Designing an antibody Fv against a bacterial YlxR domain-containing protein

The target is a bacterial YlxR domain-containing protein: MIKNLKIPVRTCIGCQCKKPKKEMIRIIRTPEGKIEIDKTGKKSGRGAYLCGNVECLDIALRKNNLNRSLKQDIPLQTLDELKKAFLKNIGENN

The starting Fv, with VH and VL each numbered sequentially: VH: EVQLVESGGGLVQPGRSLRLSCTASGFTFDLFGMSWVRQAPGKGLEWVAEIGTEFEDHHTEYAESVKGRFTISRDDSKSIVYLQMNSLRTEDTALYYCTRVEQLKRLETGGTVSYLSVWGKGTTVTVSS VL: DIQMTQSPSSVSASVGDRVTITCRASQSISNRLNWYQQKPGKAPKLLIYAASNLQSGVPSRFSGSGSGTDFTLTISSLQPEDFASYFCQQSNSYPYTFGGGTKVEME

The predicted pose of the binder on its target:
């Protein structure tokens, strides 16, 4: 007998849509304070979620939603690294 | 407000050159690919050229009809995309649109879908003797 | 190059009609098909991306379906502002070719 499972849902910090978290890209602040993309979805730390499109990243950056969600001011160099990592994640699937 | 403004069109003789510019505002320019699409008078849409992001090493692609004559480029610091059009022909006469390229990653399938999310109003190029 | 065959080339319709436009690719493009609307004298506007996803701000009377080679755009109840030309575009492989267009005009 298969149980009904509640699907975990998260809000995209770009478009504010609610989607299953498995359909989203997670950005994390690790306990050590490092900001990175969490490709596994299982790393420890405070997370923020984005839809897998460029417009949602753009909105999140322009509106400072990432700073607010991660409760940290993010240096411009770190933001540039996050942009590159996000775009690489999008492009890896051809 | 997201906006793309093309300029540089005009009337030129066959064999001459023009450079189109497209100034972008209202979005983070370096996150998006950019593209040119043209429309001859009374005709349909023709994809012309595309330039990728810094992650894509500003990779370029061209329609066969313009390859070797047209060059797309971008200046991310100024939020401008260019189309250098050399050796112009009468069949290059068209309204040239600047467009913003969006990419959607389909996480269930791993595939990526590309589409033209924002369009400028276009700039007219007329190639005539 | 992938050829996109769009039909009909024109359709005459009245406000309230259901309008269906088809687009066929010369080879499989999965769901990598987009639809654009162009009103006379205006720039094109994105309606639908990835075969069936409505762009933000597009009315729900527009819908898209299909996969592989055969795709449709449906307007469930035509409104006065929907009289326009419609173009499909594949984004499976360069060059990202457009269909020839369908003009929807008032009967």
């Amino acid at each position: 007998m298969i149980k009904n499972l509640k699907i975990p849902v998260r809000t995209c910090i770009g478009c504010q849509c609610k989607k299953p978290k498995k359909e989203m890209i997670r950005i994390i602040r690790t306990p050590e304070g490092k900001i990175e993309i969490d490709k596994t979805g299982k790393k420890s730390g405070r997370g923020a979620y984005l839809c897998g499109n460029v417009e949602c990243l753009d909105i999140a950056l322009r509106k400072n939603n990432l700073n607010r969600s991660l409760k940290q001011d993010i240096p411009l160099q770190t933001l540039d690294e996050l942009k590159k990592a996000f775009l690489k994640n999008i492009g890896e699937n051809n | 407000e997201v906006q793309l403004v093309e300029s540089g069109g005009g009337l030129v003789q066959p064999g001459r050159s023009l450079r189109l510019s497209c100034t972008a505002s209202g979005f983070t320019f370096d996150l998006f690919g950019m593209s040119w699409v043209r429309q001859a008078p009374g005709k349909g849409l023709e994809w012309v050229a595309e330039i990728g992001t810094e992650f894509e090493d500003h990779h370029t692609e061209y329609a066969e009809s313009v390859k070797g004559r047209f060059t797309i480029s971008r200046d991310d610091s100024k939020s401008i995309v260019y189309l250098q059009m050399n050796s112009l022909r009468t069949e290059d006469t068209a309204l040239y649109y600047c467009t913003r390229v969006e990419q959607l990653k389909r996480l269930e399938t791993g595939g990526t879908v590309s589409y033209l999310s924002v369009w400028g109003k276009g700039t007219t190029v007329t190639v005539s003797s | 190059d992938i050829q996109m065959t769009q039909s009909p080339s024109s359709v005459s319709a009245s406000v309230g009609d259901r309008v269906t436009i088809t687009c066929r690719a010369s080879q499989s493009i999965s769901n990598r098909l987009n639809w654009y609307q162009q009103k006379p004298g205006k720039a094109p506007k994105l309606l639908i991306y990835a075969a069936s996803n409505l762009q933000s701000g597009v009315p729900s009377r527009f819908s898209g379906s299909g996969s592989g080679t055969d795709f449709t755009l449906t307007i469930s109840s035509l409104q006065p502002e929907d009289f326009a030309s419609y173009f499909c575009q594949q984004s499976n492989s360069y060059p990202y070719t457009f269909g020839g267009g369908t003009k929807v005009e008032m009967e």

All structures and outcomes here are computed predictions, and none has been tested by experiment.

The first mutant carries VH F55Y, in CDR-H2, where the phenylalanine rests against L87 on a target helix. Is any binding penalty predicted? None; it's a bonus, and the mutant becomes the baseline. The tyrosine still meets L87, so it probably preserves the ring's packing while offering a hydroxyl to the polar surface nearby.

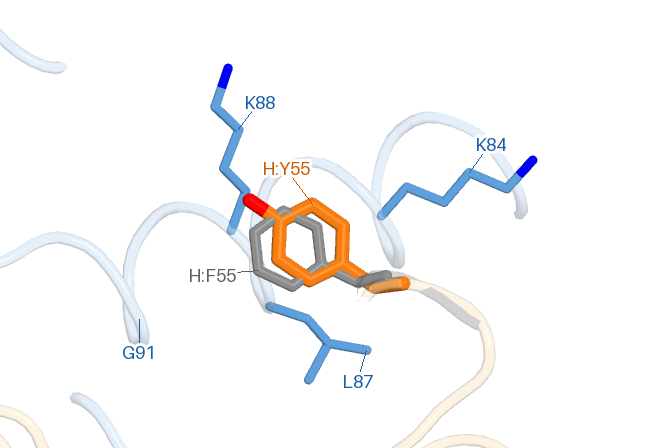
VH F55Y, with the old side chain in gray, the new one in orange, and target K84, L87, K88 and G91 in blue. These views use one predicted model apiece and draw its polar contacts as dashes; the discussion ignores those that don't recur across predictions.

VH K105R changes a CDR-H3 lysine that pairs backbones with target G52, lies against G52, N89 and I90, and hydrogen-bonds to N89. Is predicted binding up, down, or flat? Far down, so the lysine stays. The mutant cannot be placed on the target with confidence. Since arginine keeps the positive charge, the likely trouble is fitting its longer, broader side chain into this site.

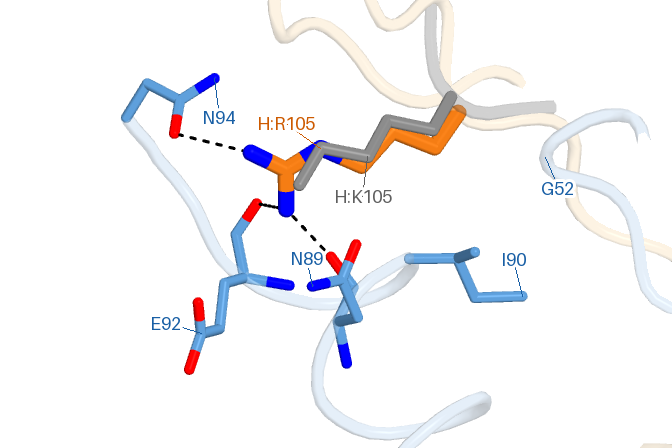
VH K105R beside target G52, N89, I90, E92 and N94.

VH Y55D puts aspartate in place of the ring that covers target L87. What is the predicted consequence for target engagement? Probably much weaker engagement, and Y55 is kept. No reliable bound arrangement emerges to inspect, but a short, charged side chain is presumably a poor substitute for a ring lying on leucine.

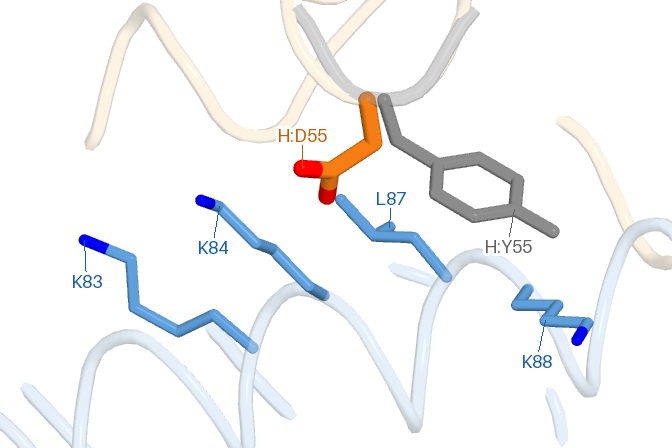
VH Y55D laid onto the earlier design's pose, with target K83, K84, L87 and K88.

VH E102V removes a CDR-H3 glutamate that touches target N53 and V54 and hydrogen-bonds to the backbone of V54 and E55, close to E55's own negative charge. Any modelled binding penalty? None; it's a gain, and the edit joins the baseline. Valine sits against E55, and VH Y115 picks up hydrogen bonds to target N53 and E55, although VH L107 leaves target M24. Relief from charge repulsion plausibly outweighs the bonds the glutamate made.

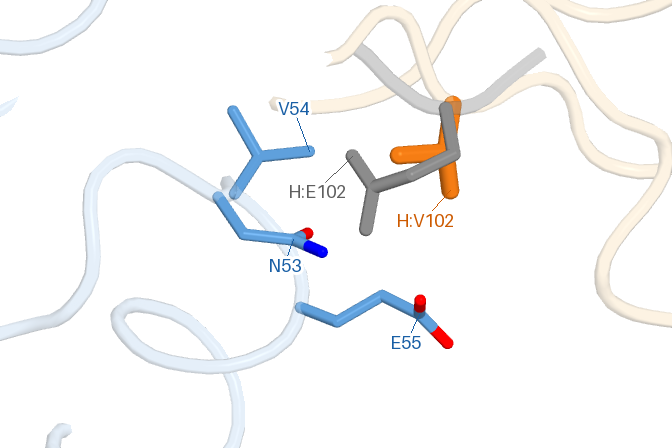
VH E102V with target N53, V54 and E55.

VH L31I reshapes a CDR-H1 leucine that nestles among the target's helical residues L57, D58 and K83. Does computed binding go up, go down, or stay flat? Up, and I31 is carried forward. Isoleucine has the same partners, so the contacts do not explain the gain. Branching closer to the backbone may simply suit the space better.

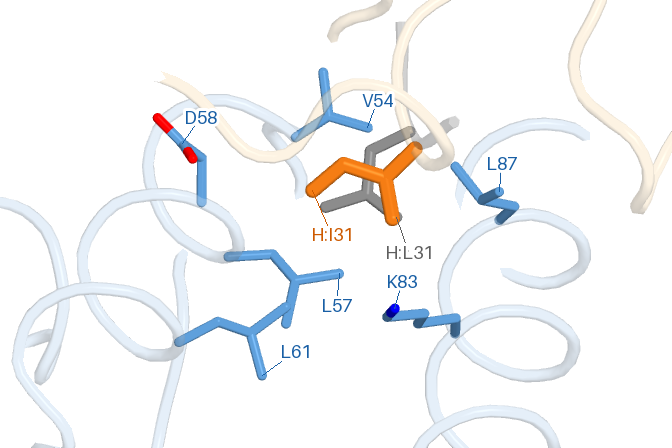
VH L31I among target V54, L57, D58, L61, K83 and L87.

VH T28I/S117N pairs an edit in CDR-H1 with one in CDR-H3. T28 hydrogen-bonds to target D58 through both backbone and side chain, while S117 only grazes target E55. What should happen to target engagement? Probably no change, by the prediction, and neither edit is kept. I28 retains the backbone bond and exchanges the side-chain bond for contact with target L61 and R62. N117 hydrogen-bonds to E55, but VH V102 loses a contact with target V54. These gains and losses may cancel.

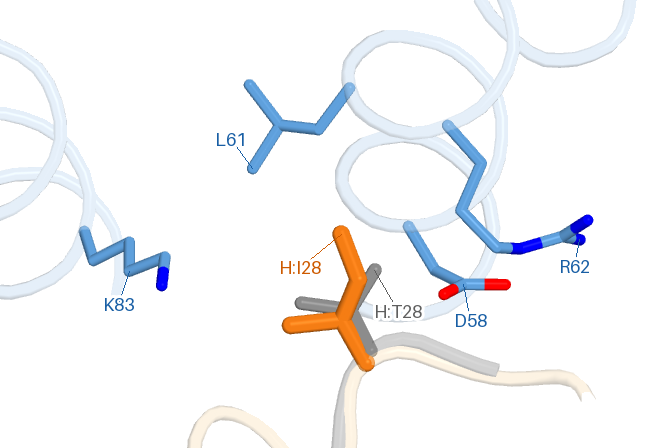
VH T28I near target D58, L61, R62 and K83.

VH F27E/G110L alters two residues at the fringe: F27 in CDR-H1 brushes target D58 and R62, and G110 in CDR-H3 brushes target E92 and N93. Is a binding penalty expected? Yes, a large one, and the baseline stands. E27 remains marginal and L110 scarcely reaches target N94, yet the pose shifts. VH V102 parts from target V54, and VH K105 loses its hydrogen bond to target N89. The phenylalanine may support its loop from within, or the glycine may permit a necessary turn, but this mutant cannot tell us which edit is responsible.

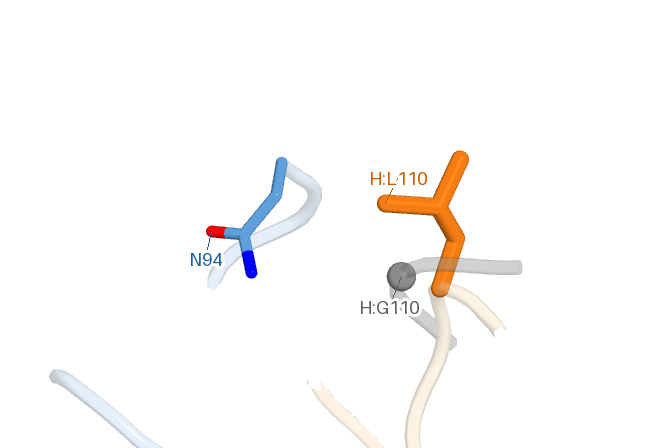
VH G110L next to target N94.

VH L104Q/V113Q makes two CDR-H3 side chains polar. L104 leans on target N53, and V113 has no lasting contact with the target. Up, down, or flat for predicted binding? Up, and both edits enter the baseline. Q104 still leans on N53, and Q113 likewise finds no steady partner. Elsewhere, the backbones of VH L107 and T109 gain hydrogen bonds to target N94 and VH Q103 pairs backbones with target V54, while VH T112 gives up its bond to the backbone of target I90. The loop seems to settle more favorably, though neither edit can be credited alone.

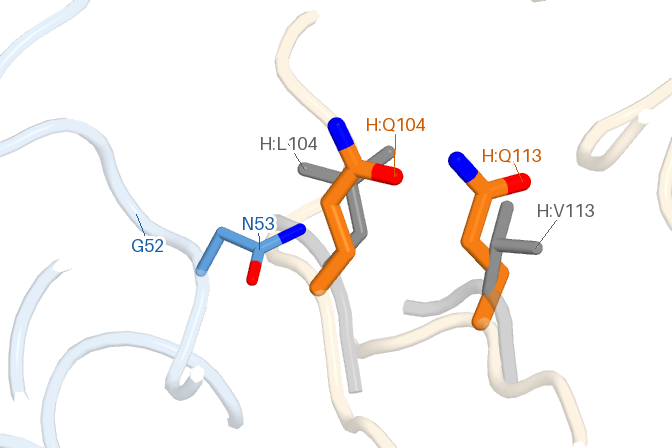
VH L104Q/V113Q with target G52 and N53.

VH V102L lengthens the side chain that now rests on target V54 and E55. What does the prediction say about engagement? Probably weaker engagement, so valine remains. Leucine touches the same residues, but farther along the loop VH L107 and T109 lose their backbone bonds to target N94, as does VH G111 to target E92. VH K105 gains contact with target N93. The extra bulk may nudge CDR-H3 out of register with the target's C-terminal tail.

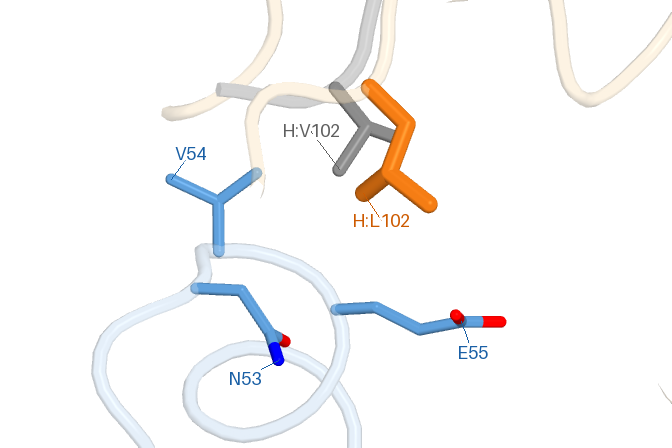
VH V102L against target N53, V54 and E55.

VH V102N replaces that same valine, against target V54 and E55, with a small amide. Any predicted binding penalty? None, and no bonus either, so the baseline keeps V102. Asparagine hydrogen-bonds to target N53 and E55, and VH S117 replaces VH Y115 as a bonding partner of E55. VH I31 gains target V54 as VH T53 loses target L87. Taken with glutamate and leucine, this suggests that being compact and uncharged matters more here than being hydrophobic.

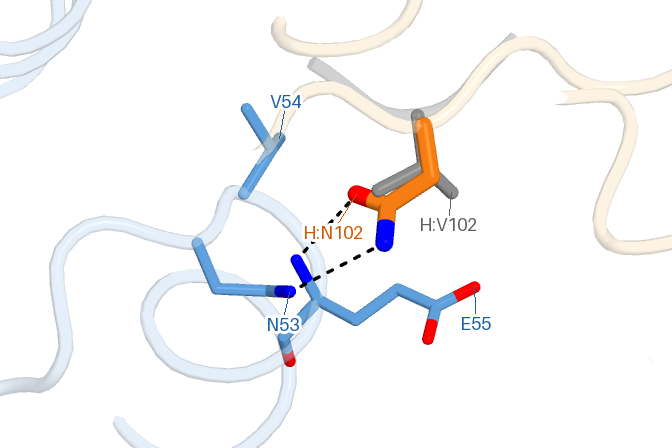
VH V102N against target N53, V54 and E55.

VH T112H introduces a ring where a CDR-H3 threonine lies on target I90. Is modelled binding up, down, or flat? Flat, and the edit is left behind. Histidine lies on I90 too, which suggests that this spot has room for more than one shape.

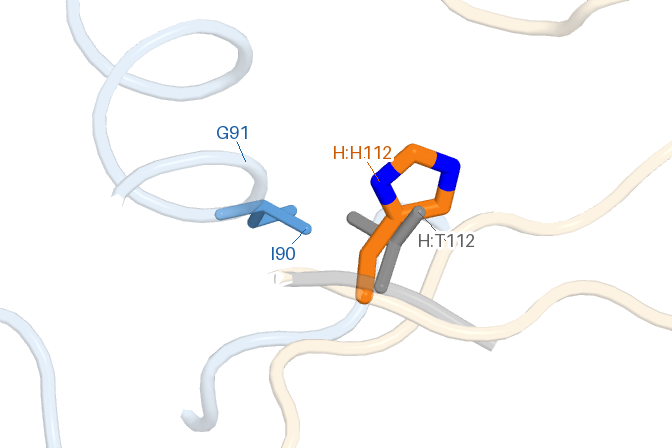
VH T112H beside target I90 and G91.

VH G111I adds a branched side chain to a CDR-H3 glycine whose backbone pairs with that of target E92. What is the expected effect on engagement? Probably none, and glycine stays. I111 loses the pairing and only skims target N93, and VH L107 loses its bond to target N94. VH K105 eases off target G52 and moves its hydrogen bond from the side chain of target N89 to the backbone. Meanwhile VH I31 gains contact with target V54 and L87, which may compensate.

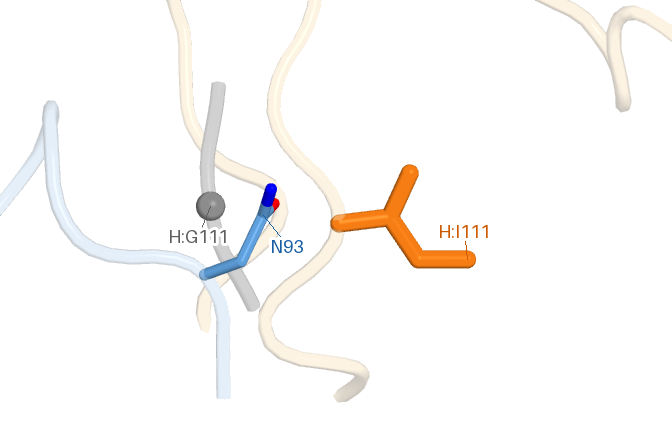
VH G111I near target N93, with the old binder laid onto the new pose.

VH Y55R replaces a tyrosine that, in the current baseline, hydrogen-bonds to target D80 and lies across K83, K84 and L87. Is there a computed binding penalty? Yes, a heavy one, and tyrosine is retained. Arginine touches target L87 and K88 but lacks the D80 bond, while VH D30 stops packing against target K83 and VH T53 against L87. New contacts appear, from VH I31 to target V54 and L87 and from VL Q55 to target E55, without making up the difference. A positive charge probably sits badly among these lysines, and since aspartate also fares poorly, the aromatic ring looks important.

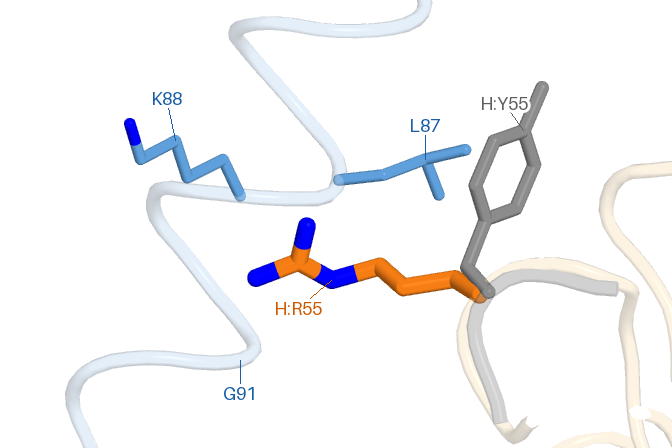
VH Y55R with target L87, K88 and G91, the old binder laid onto the new pose.

VH I31M puts a longer, unbranched side chain where isoleucine meets target L57, D58 and K83. Does predicted binding rise, fall, or hold? It falls, so I31 stays. Methionine reaches the same residues, but packing is lost between VH D30 and target K83, VH T53 and target L87, and VH V102 and target E55. Of the three residues tried here, the less flexible isoleucine may best seat the surrounding loops.

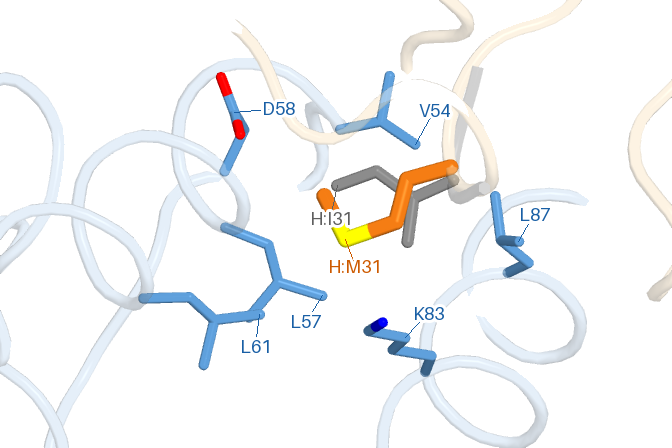
VH I31M among target V54, L57, D58, L61, K83 and L87.

VH G26E/Q104L changes a CDR-H1 glycine that just reaches target R62, and restores leucine where glutamine touches target N53. What is the forecast for target engagement? Probably no change, and the baseline takes neither edit. E26 forms a salt bridge and a backbone hydrogen bond with R62, and L104 keeps the N53 contact. Target V54 gains VH I31 but loses VH V102, and VH Y115 settles against target E55. The salt bridge may be worth little at the rim, or its benefit may be offset by the leucine.

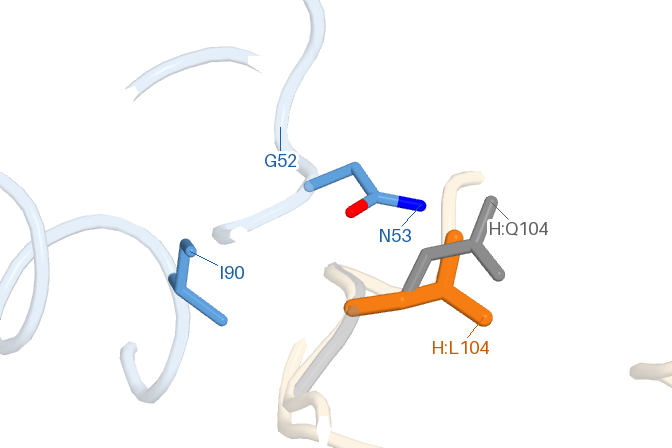
VH Q104L with target G52, N53 and I90.

VH K105L removes the charge from the lysine that pairs backbones with target G52, rests on G52 and I90, and hydrogen-bonds to N89. Any binding penalty in the prediction? Yes, a severe one, and the edit is dropped. Leucine keeps the G52 contacts and touches target N93, but no longer engages N89 or I90. The backbone bonds from VH L107, T109 and G111 to the target's tail also disappear. As arginine is no substitute either, lysine's slender chain and terminal amine both seem to help anchor the loop.

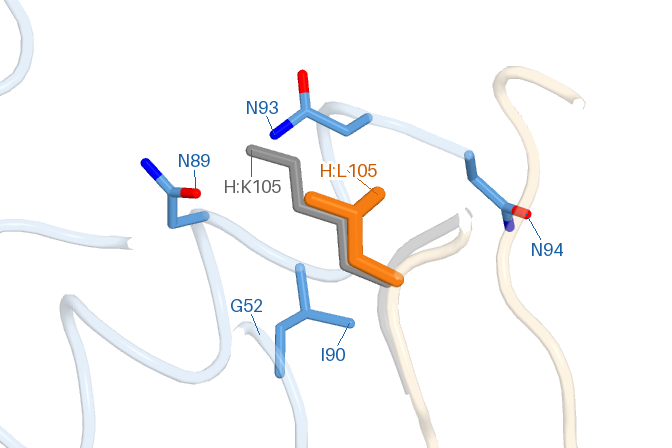
VH K105L beside target G52, N89, I90, N93 and N94.

The best design overall carries VH L31I/F55Y/E102V/L104Q/V113Q, with VL unchanged. It is predicted to bind far better than the starting Fv, and its interface is modelled with confidence.

Its sequence is: VH: EVQLVESGGGLVQPGRSLRLSCTASGFTFDIFGMSWVRQAPGKGLEWVAEIGTEYEDHHTEYAESVKGRFTISRDDSKSIVYLQMNSLRTEDTALYYCTRVVQQKRLETGGTQSYLSVWGKGTTVTVSS VL: DIQMTQSPSSVSASVGDRVTITCRASQSISNRLNWYQQKPGKAPKLLIYAASNLQSGVPSRFSGSGSGTDFTLTISSLQPEDFASYFCQQSNSYPYTFGGGTKVEME

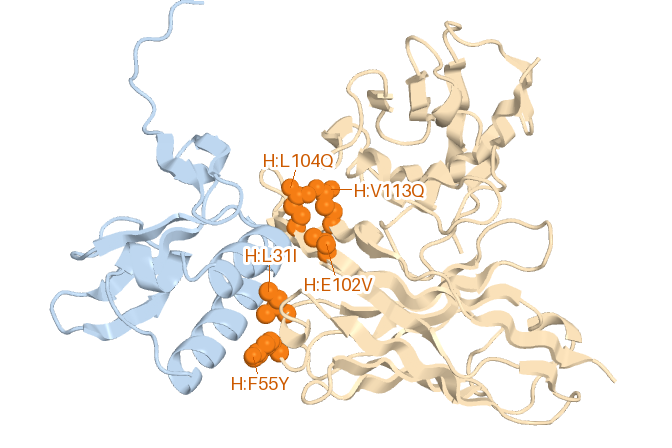
The whole final complex, with the target in pale blue, the binder in pale orange, and side chains that differ from the start as orange spheres.

The predictions favor a binder that grips the target's helices with CDR-H1 and CDR-H2 and lays CDR-H3 along target G52 to E55 and the C-terminal tail. On the helices, they favor an aromatic residue at VH 55, preferably tyrosine, to cover target K83, K84 and L87 and bond to D80. They also favor isoleucine at VH 31, against target L57, D58 and K83. Around these, VH T28 bonds to target D58, VH D30 forms a salt bridge with target K83, and VH F32 covers target V54, E55 and D58.

In CDR-H3, the predictions favor lysine at VH 105, reaching target N89 and I90, and a compact, neutral valine or asparagine at VH 102. The neighboring target E55 is met by a salt bridge from VH R100 and a hydrogen bond from VH Y115. Glutamines at VH 104 and 113 are favored as a pair, with the loop's backbone bonding to target E92 and N94, while VH 111 and 112 tolerate the larger residues tried. The predictions argue against either charge at VH 55, methionine at VH 31, glutamate or leucine at VH 102, arginine or leucine at VH 105, and the combination VH F27E/G110L.